# Designing an antibody Fv against TnpV

The target is the TnpV protein from Lachnospiraceae.

Target sequence: MAIAISYHKGEYGMMYPNIEAEQEKLRLGKFGIMAMEYLEQNHRGRYQMLKMMGRLNEVLQPVEEEANQLLEATVKAYLKKHQPKQKDSTMEMWKIREQAQRTAEETVMAEVINKYH

Starting Fv, numbered sequentially along each chain: VH: EVQLQESGPSLVKPSQTLSLTCSVTGDSISSNEWSWIRKFPGNKLEYMGYIGGSGYAIYHPSLKSRISITRDTSKNQHYLQLSSVTTEDTATYYCANTRRGYWGEGTLVTVSA VL: DIVLTQSPATLSVTPGDSVSLSCRASQSVIPVLHWYQQKSHESPRLLIKYALLRASGIPSRFSGSGSGTDFTLSINSVETEDFGMYFCQQSRGDNYTFGGGTKLEIK

The two are predicted to dock like this:
Amino acid sequence: MAIAISYHKGEYGMMYPNIEAEQEKLRLGKFGIMAMEYLEQNHRGRYQMLKMMGRLNEVLQPVEEEANQLLEATVKAYLKKHQPKQKDSTMEMWKIREQAQRTAEETVMAEVINKYH
Amino acid sequence: EVQLQESGPSLVKPSQTLSLTCSVTGDSISSNEWSWIRKFPGNKLEYMGYIGGSGYAIYHPSLKSRISITRDTSKNQHYLQLSSVTTEDTATYYCANTRRGYWGEGTLVTVSA
Amino acid sequence: DIVLTQSPATLSVTPGDSVSLSCRASQSVIPVLHWYQQKSHESPRLLIKYALLRASGIPSRFSGSGSGTDFTLSINSVETEDFGMYFCQQSRGDNYTFGGGTKLEIK
């Protein structure tokens, strides 16, 4: 929650403060929120500045997009490399897909989310 | 539309400092990674380094002792300084945001006595 | 440094041919590998992001594959506008590097 003091010009050229700042409404998915939490925990000054300026969406929505792109690519690469020995096995396919997701999320955390944005 | 444009001298003498400016329009340099890349004669590319949204810069280890990447967010510009140049630094220099695919037109810098 | 070795160095083809360009990394880059095209007197253009994903506006004749250390850029039915240099680039961690490039030229 950031409060920014902005000003508007009145009739006689006087600058009048706007008393209430609007809180930025976040439009982020899972990865964008994780990136925001990373900033808050590890780069608190930048986090507070971005929040105050209402720029969290501007900075974090591209991070969300990058994260989803890398996730898609990493999952696809994993599934190509790890085929079930028994193609009809639903249990084996679930295990492979679960591992693909876990591996991909670890990669996305390291290569996208845990960067100084 | 995001545009990047390099500016600076095209000729620099050995041992001097090469200084280039990247002017950015259509996006803010206070977020994302803003990079310098150079292309040597013979079509070899080198990723020199980048500056992040906070103003923190990361440099290629081979250049770390003589490179500086800085910025002025009020002008929406970022800068390359490469000290102690030799003829081996002759190259076309690009500024870029490689995560978004934005590149400047490039500027040829020749280092010659 | 992660070394990216591109092969072949030069590839001569006739428009309409289909080709594959190789990029091999000295250590795993996951799929954090990207492909660029650079034509004469132009800046590089991003073609493929994260080994597999076409960048916006890139024709479907371009495709990428691979992971780990072995990556391929494929061009199905080369067009005259495709001739030029092709580079792979990895962005794993903080130390980004480019491959040596492949020149695609008209036969």

All structures and binding outcomes here are computed predictions, and none comes from an experiment.

## Trial 1: heavy-chain S31D

Heavy-chain S31, in CDR-H1, rests against target V59. Its substitution with aspartate is predicted to be affinity-neutral, so the starting design remains the running best.

The aspartate forms salt bridges with target R46 and R55 but also sits near target E58. Repulsion from that glutamate may cancel the gain.

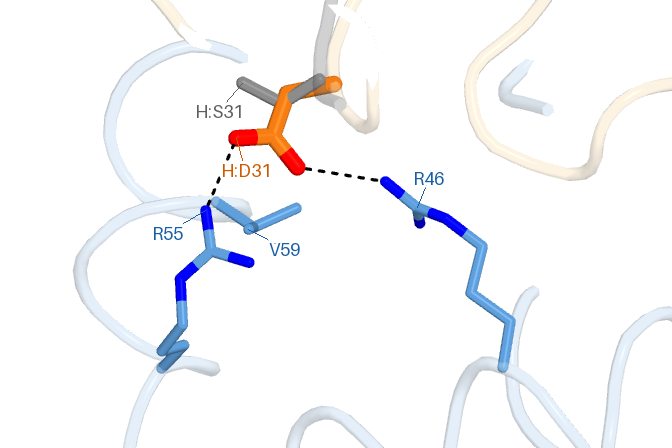
Heavy-chain S31D, with the old side chain in gray, the new one in orange, and target R46, R55 and V59 in blue. Throughout, dashed lines are the polar contacts of just the one model drawn; a bond that most other predictions lack is treated as absent in the text.

## Trial 2: light-chain R92Y

Light-chain R92, in CDR-L3, makes a salt bridge with target E111. In the R92Y variant, the binder's predicted hold on the target is essentially unchanged, and arginine stays.

The tyrosine lies against E111, while heavy-chain R99 and light-chain Y50 settle against target E66. This added packing may make up for the lost salt bridge.

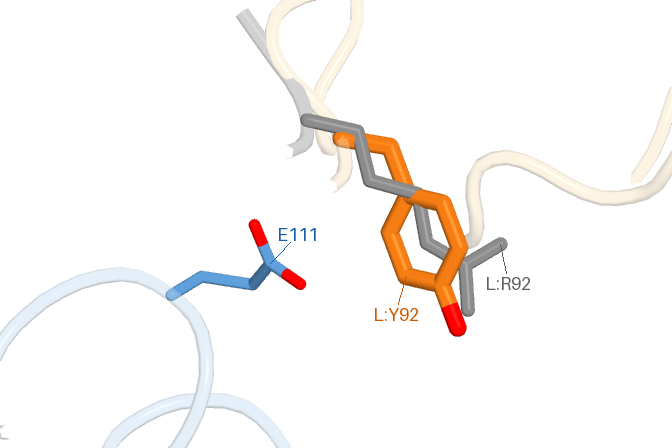
Light-chain R92Y beside target E111.

## Trial 3: heavy-chain R100D

Heavy-chain R100, in CDR-H3, only grazes target P62. After R100D reverses its charge, the binder is expected to hold on about as tightly as the running best does. The substitution is not kept.

The aspartate finds no lasting partner on the target, which suggests that charge matters little here.

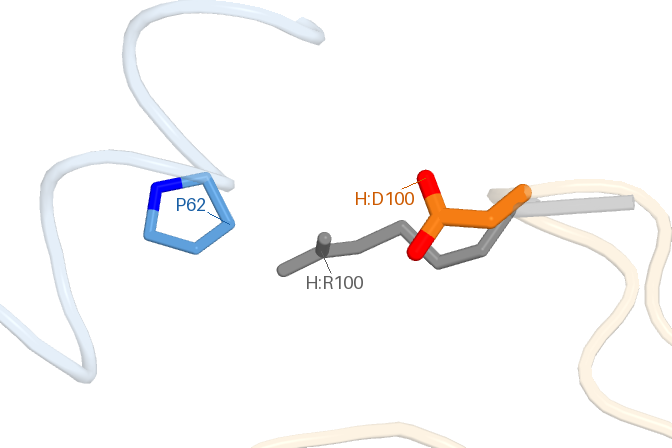
Heavy-chain R100D near target P62.

## Trial 4: light-chain G93F

Light-chain G93, in CDR-L3, hydrogen-bonds through its backbone to target E111 and K115. From the prediction, it seems that the G93F variant binds far less strongly than the running best, so glycine stays.

The phenylalanine makes no stable contact with the target. Hydrogen bonds also disappear elsewhere, between heavy-chain G53 and target R46 and between light-chain Y50 and target E66. The loop probably needs glycine's small size or flexibility to bring its backbone close.

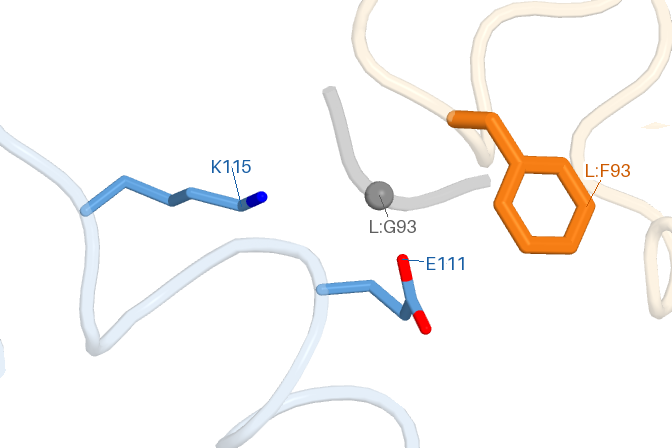
Light-chain G93F with target E111 and K115.

## Trial 5: heavy-chain R100K

Lysine preserves the positive charge of heavy-chain R100, the residue that brushes target P62. R100K seems to leave predicted affinity intact and is not adopted.

Like aspartate, lysine has no persistent contact with the target. With either charge tolerated, this side chain appears peripheral to the interface.

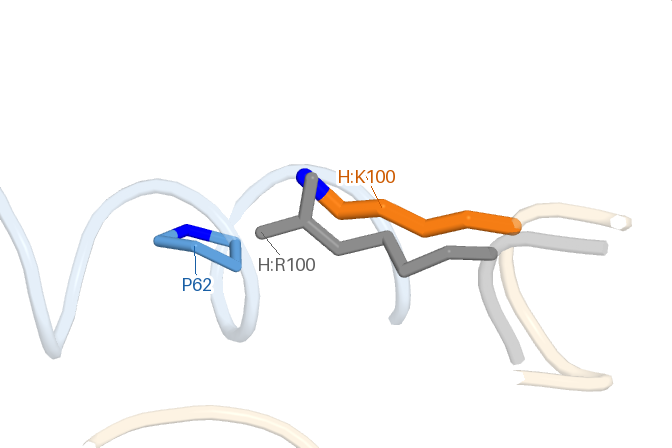
Heavy-chain R100K near target P62.

## Trial 6: light-chain G93W

Tryptophan replaces light-chain G93, whose backbone bonds to target E111 and K115. In silico, the variant's affinity falls far below that of the running best, and it is dropped.

No reliable binding arrangement emerges, so its contacts cannot be read. Together with G93F, the result suggests that this turn cannot accommodate a large aromatic ring.

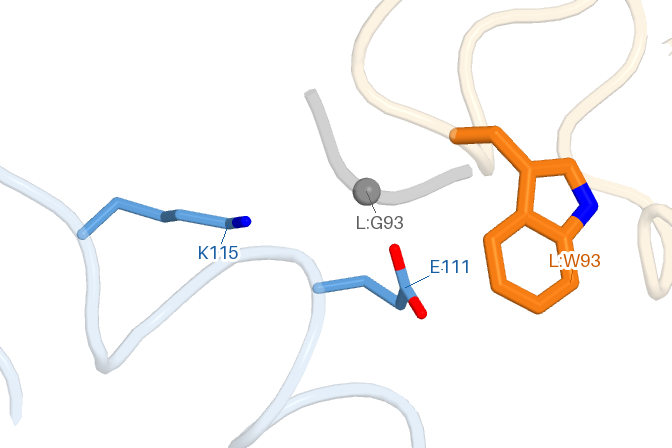
Light-chain G93W with target E111 and K115.

## Trial 7: light-chain A55M

Light-chain A55, in CDR-L2, has no regular contact with the target. Its substitution with methionine is predicted to be affinity-enhancing, and the variant becomes the running best.

The methionine does not engage the target either. Heavy-chain R99 now leans on target E66, but that also happens in the neutral trials 2, 3 and 5, so the contacts do not explain the gain.

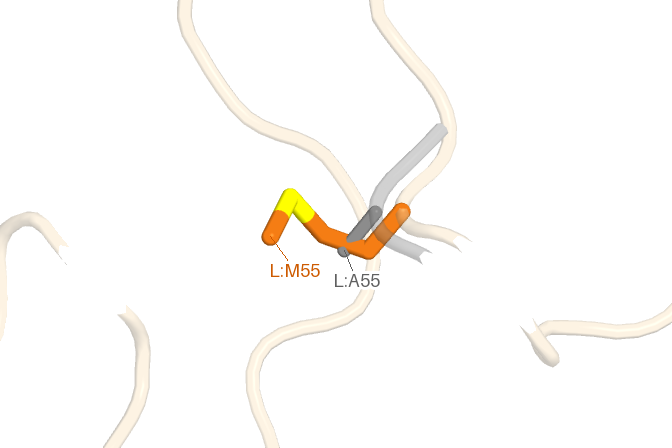
Light-chain A55M, with no target residue close enough to draw.

## Trial 8: light-chain S91Y

In the running best, light-chain S91 in CDR-L3 makes a backbone hydrogen bond to target K115. In the S91Y variant, the modelled hold on the target is weaker, so serine stays.

The tyrosine only skims target E111 and K115. Light-chain R92 picks up a backbone bond to K115, but light-chain G93 loses its bond to E111, and heavy-chain R99 loses its packing and salt bridge with target E66. The ring's bulk may be displacing its neighbors.

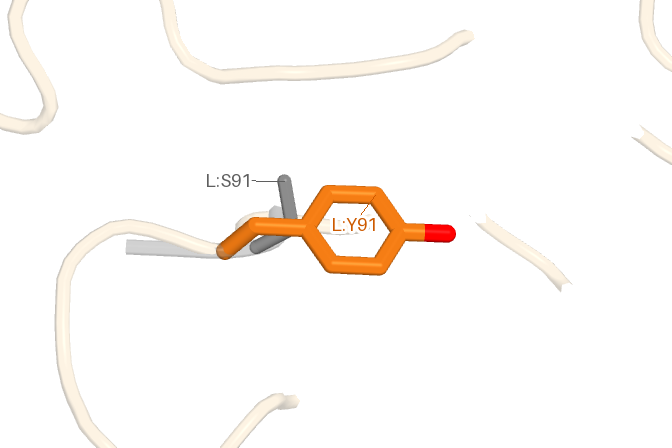
Light-chain S91Y, with no target residue near enough to be shown.

## Trial 9: heavy-chain G53I

Heavy-chain G53, in CDR-H2, offers a backbone hydrogen bond to target R46. After G53I, the binder is predicted to hold on more loosely than the running best does, and the substitution is discarded.

The isoleucine keeps that bond, touches target L39, Y116 and H117, and bonds backbone to backbone with H117. Meanwhile, heavy-chain S31 leaves target V59, and heavy-chain D27 approaches the like-charged target E58. Those shifts may outweigh the new contacts, though the cause is unclear.

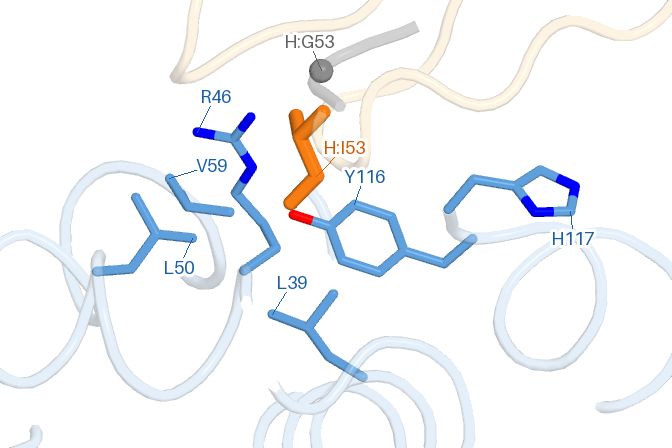
Heavy-chain G53I among target L39, R46, L50, V59, Y116 and H117.

## Trial 10: light-chain Y50N

Light-chain Y50, in CDR-L2, hydrogen-bonds to target E66 and lies across E66, Q69 and L70. It seems from the model that the Y50N variant binds less strongly than the running best, so tyrosine stays.

The binder docks differently, with the asparagine against target T107. This short side chain probably cannot cover the stretch of helix that the ring does.

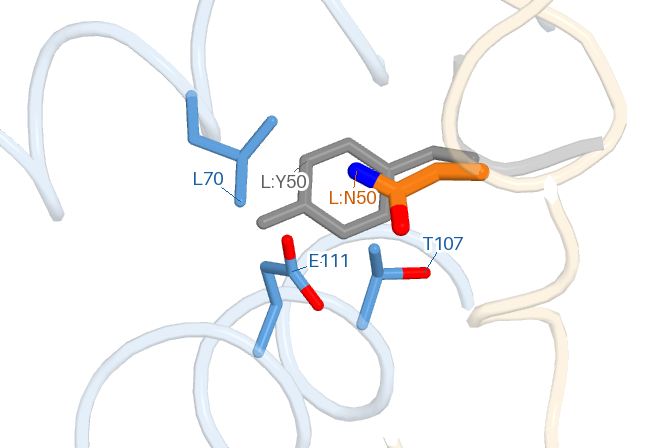
Light-chain Y50N with target L70, T107 and E111, the old binder overlaid on the new pose.

## Trial 11: heavy-chain S31K

Heavy-chain S31, still against target V59, now becomes lysine. S31K seems to leave computed affinity about the same and is not carried forward.

The lysine touches target E58 and V59 without forming a salt bridge. Neither charge helps at this position, perhaps because the nearby target surface mixes acidic and basic residues.

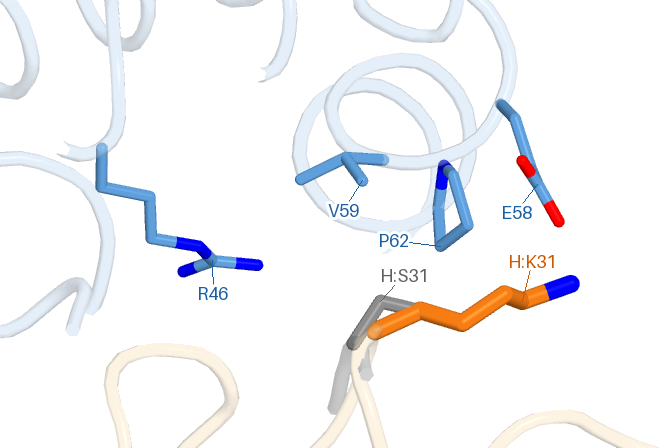
Heavy-chain S31K with target R46, E58, V59 and P62.

## Trial 12: heavy-chain G52F

Heavy-chain G52, in CDR-H2, makes no sustained contact with the target. In silico, the G52F variant's affinity improves over the running best, so it takes over, carrying light-chain A55M with it.

The phenylalanine nestles against target Y116 and H117. Heavy-chain S28 and S30 gain hydrogen bonds to target E58 and R55, respectively, while backbone bonds to target R46 and K115 are lost. The ring likely fills unused space beside the target's aromatic end residues, which could repay those losses.

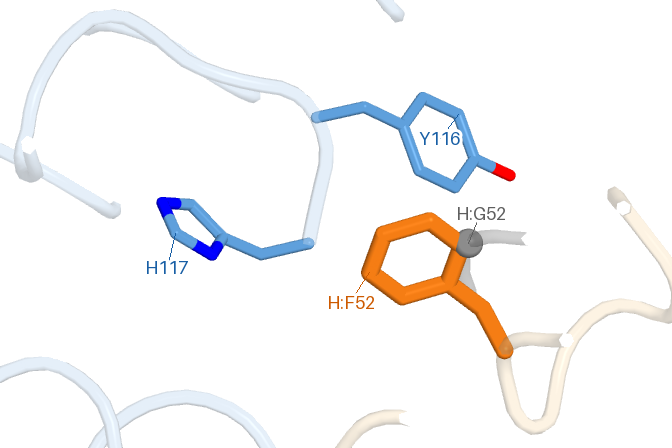
Heavy-chain G52F with target Y116 and H117.

## Trial 13: light-chain L53M

Light-chain L53, in CDR-L2, sits against target Q69, E72 and A73. Its substitution with methionine is predicted to be affinity-reducing, and leucine stays.

The methionine touches only Q69. Both side chains are hydrophobic, so leucine's branched shape probably fits this helical surface better.

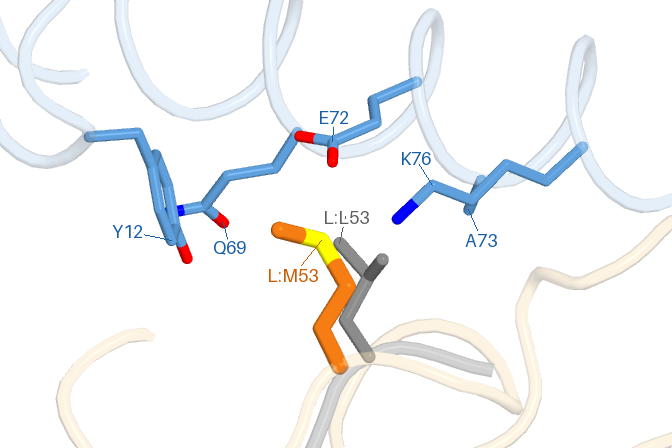
Light-chain L53M with target Y12, Q69, E72, A73 and K76.

## Trial 14: light-chain Y50M

Light-chain Y50 currently hydrogen-bonds to target E66 and rests on Q69 and L70. In the Y50M variant, the predicted hold on the target is much weaker, and the substitution is rejected.

The methionine reaches the same target residues but makes no hydrogen bond. Since asparagine also fares poorly, the site appears to need tyrosine's combination of a broad ring and a well-placed hydroxyl.

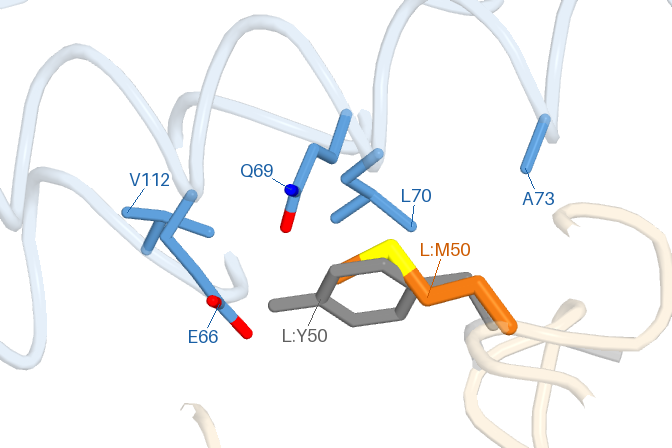
Light-chain Y50M with target E66, Q69, L70, A73 and V112.

## Trial 15: heavy-chain S54V

Heavy-chain S54, in CDR-H2, touches target R46 and hydrogen-bonds to target Y116. After S54V, the binder is expected to hold on more loosely than the running best does, so serine stays.

The valine contacts R46 and Y116 but has no hydroxyl to make the bond. That loss, or the extra bulk, may account for the decline.

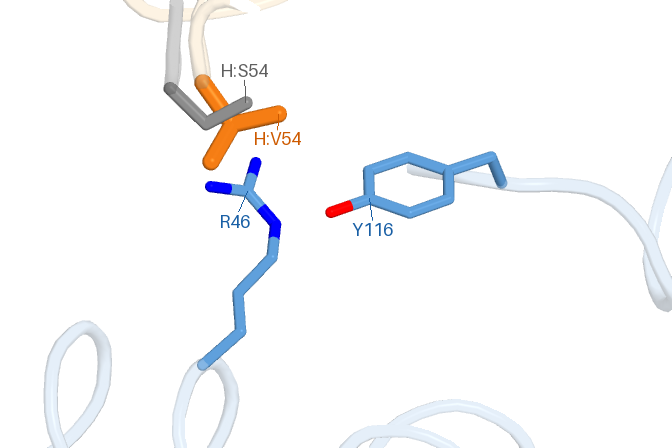
Heavy-chain S54V with target R46 and Y116.

## Trial 16: light-chain P31V

Light-chain P31, in CDR-L1, lies against target L70 and T74. The P31V variant seems, by prediction, to bind more strongly than the running best, and it becomes the new one.

The valine meets target A73 and T74. Backbone hydrogen bonds return between heavy-chain S30 and target R46 and between light-chain G93 and target E111, although heavy-chain S54 loses its bond to target Y116. Replacing the rigid proline may let the Fv seat better while keeping a compact hydrophobic contact.

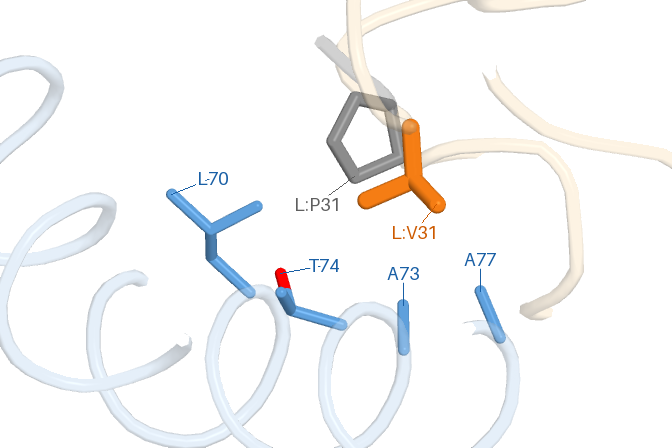
Light-chain P31V with target L70, A73, T74 and A77.

## Trial 17: heavy-chain S28G

Heavy-chain S28, in CDR-H1, now makes only glancing contact with target R55. S28G seems to leave predicted affinity intact, and the running best stands.

The glycine has no consistent contact with the target, and the serine probably had little to lose.

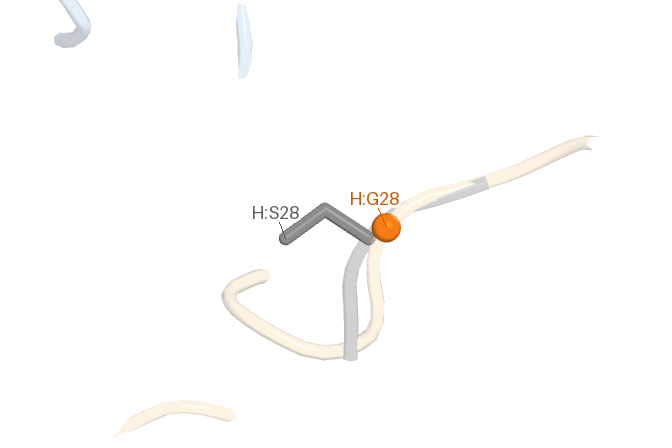
Heavy-chain S28G, with the old binder overlaid on the new pose and no target residue close enough to draw.

## The final design

The best design overall comes from trial 16 and combines light-chain A55M, heavy-chain G52F and light-chain P31V. It is predicted to bind far better than the starting Fv, and its interface is modelled with confidence.

Final Fv: VH: EVQLQESGPSLVKPSQTLSLTCSVTGDSISSNEWSWIRKFPGNKLEYMGYIFGSGYAIYHPSLKSRISITRDTSKNQHYLQLSSVTTEDTATYYCANTRRGYWGEGTLVTVSA VL: DIVLTQSPATLSVTPGDSVSLSCRASQSVIVVLHWYQQKSHESPRLLIKYALLRMSGIPSRFSGSGSGTDFTLSINSVETEDFGMYFCQQSRGDNYTFGGGTKLEIK

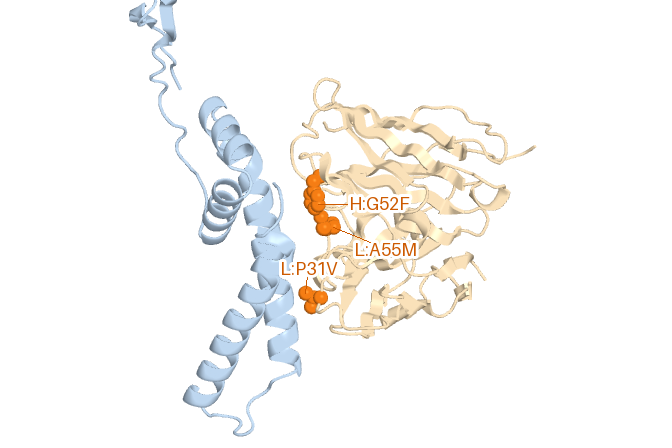
The final complex, with the target in pale blue, the binder in pale orange, and the side chains that differ from the start as orange spheres.

## What this target wants from a binder

The predictions favor a light chain fitted closely to the target helix running through E66 to K76. Light-chain Y50 supplies a ring and a hydrogen bond to target E66, which also forms a salt bridge with heavy-chain R99. Branched hydrophobic residues do best at light-chain positions 31 and 53. Light-chain I30, L52 and S67 also contact the target, though no trial tests them. Methionine is favored at light-chain position 55 for reasons the contacts do not reveal.

Near the end of the target chain, the predictions favor phenylalanine at heavy-chain position 52 and a small, polar serine at 54, both against target Y116. They also favor glycine at light-chain position 93, whose backbone bonds to target E111.

The changes to avoid, by these predictions, are large aromatics at light-chain positions 91 and 93, branched hydrophobic residues at heavy-chain positions 53 and 54, and the loss of light-chain Y50. Charge changes at heavy-chain positions 31 and 100 and light-chain position 92 make little predicted difference, which suggests that matching this target's shape offers more than tuning charge at those sites.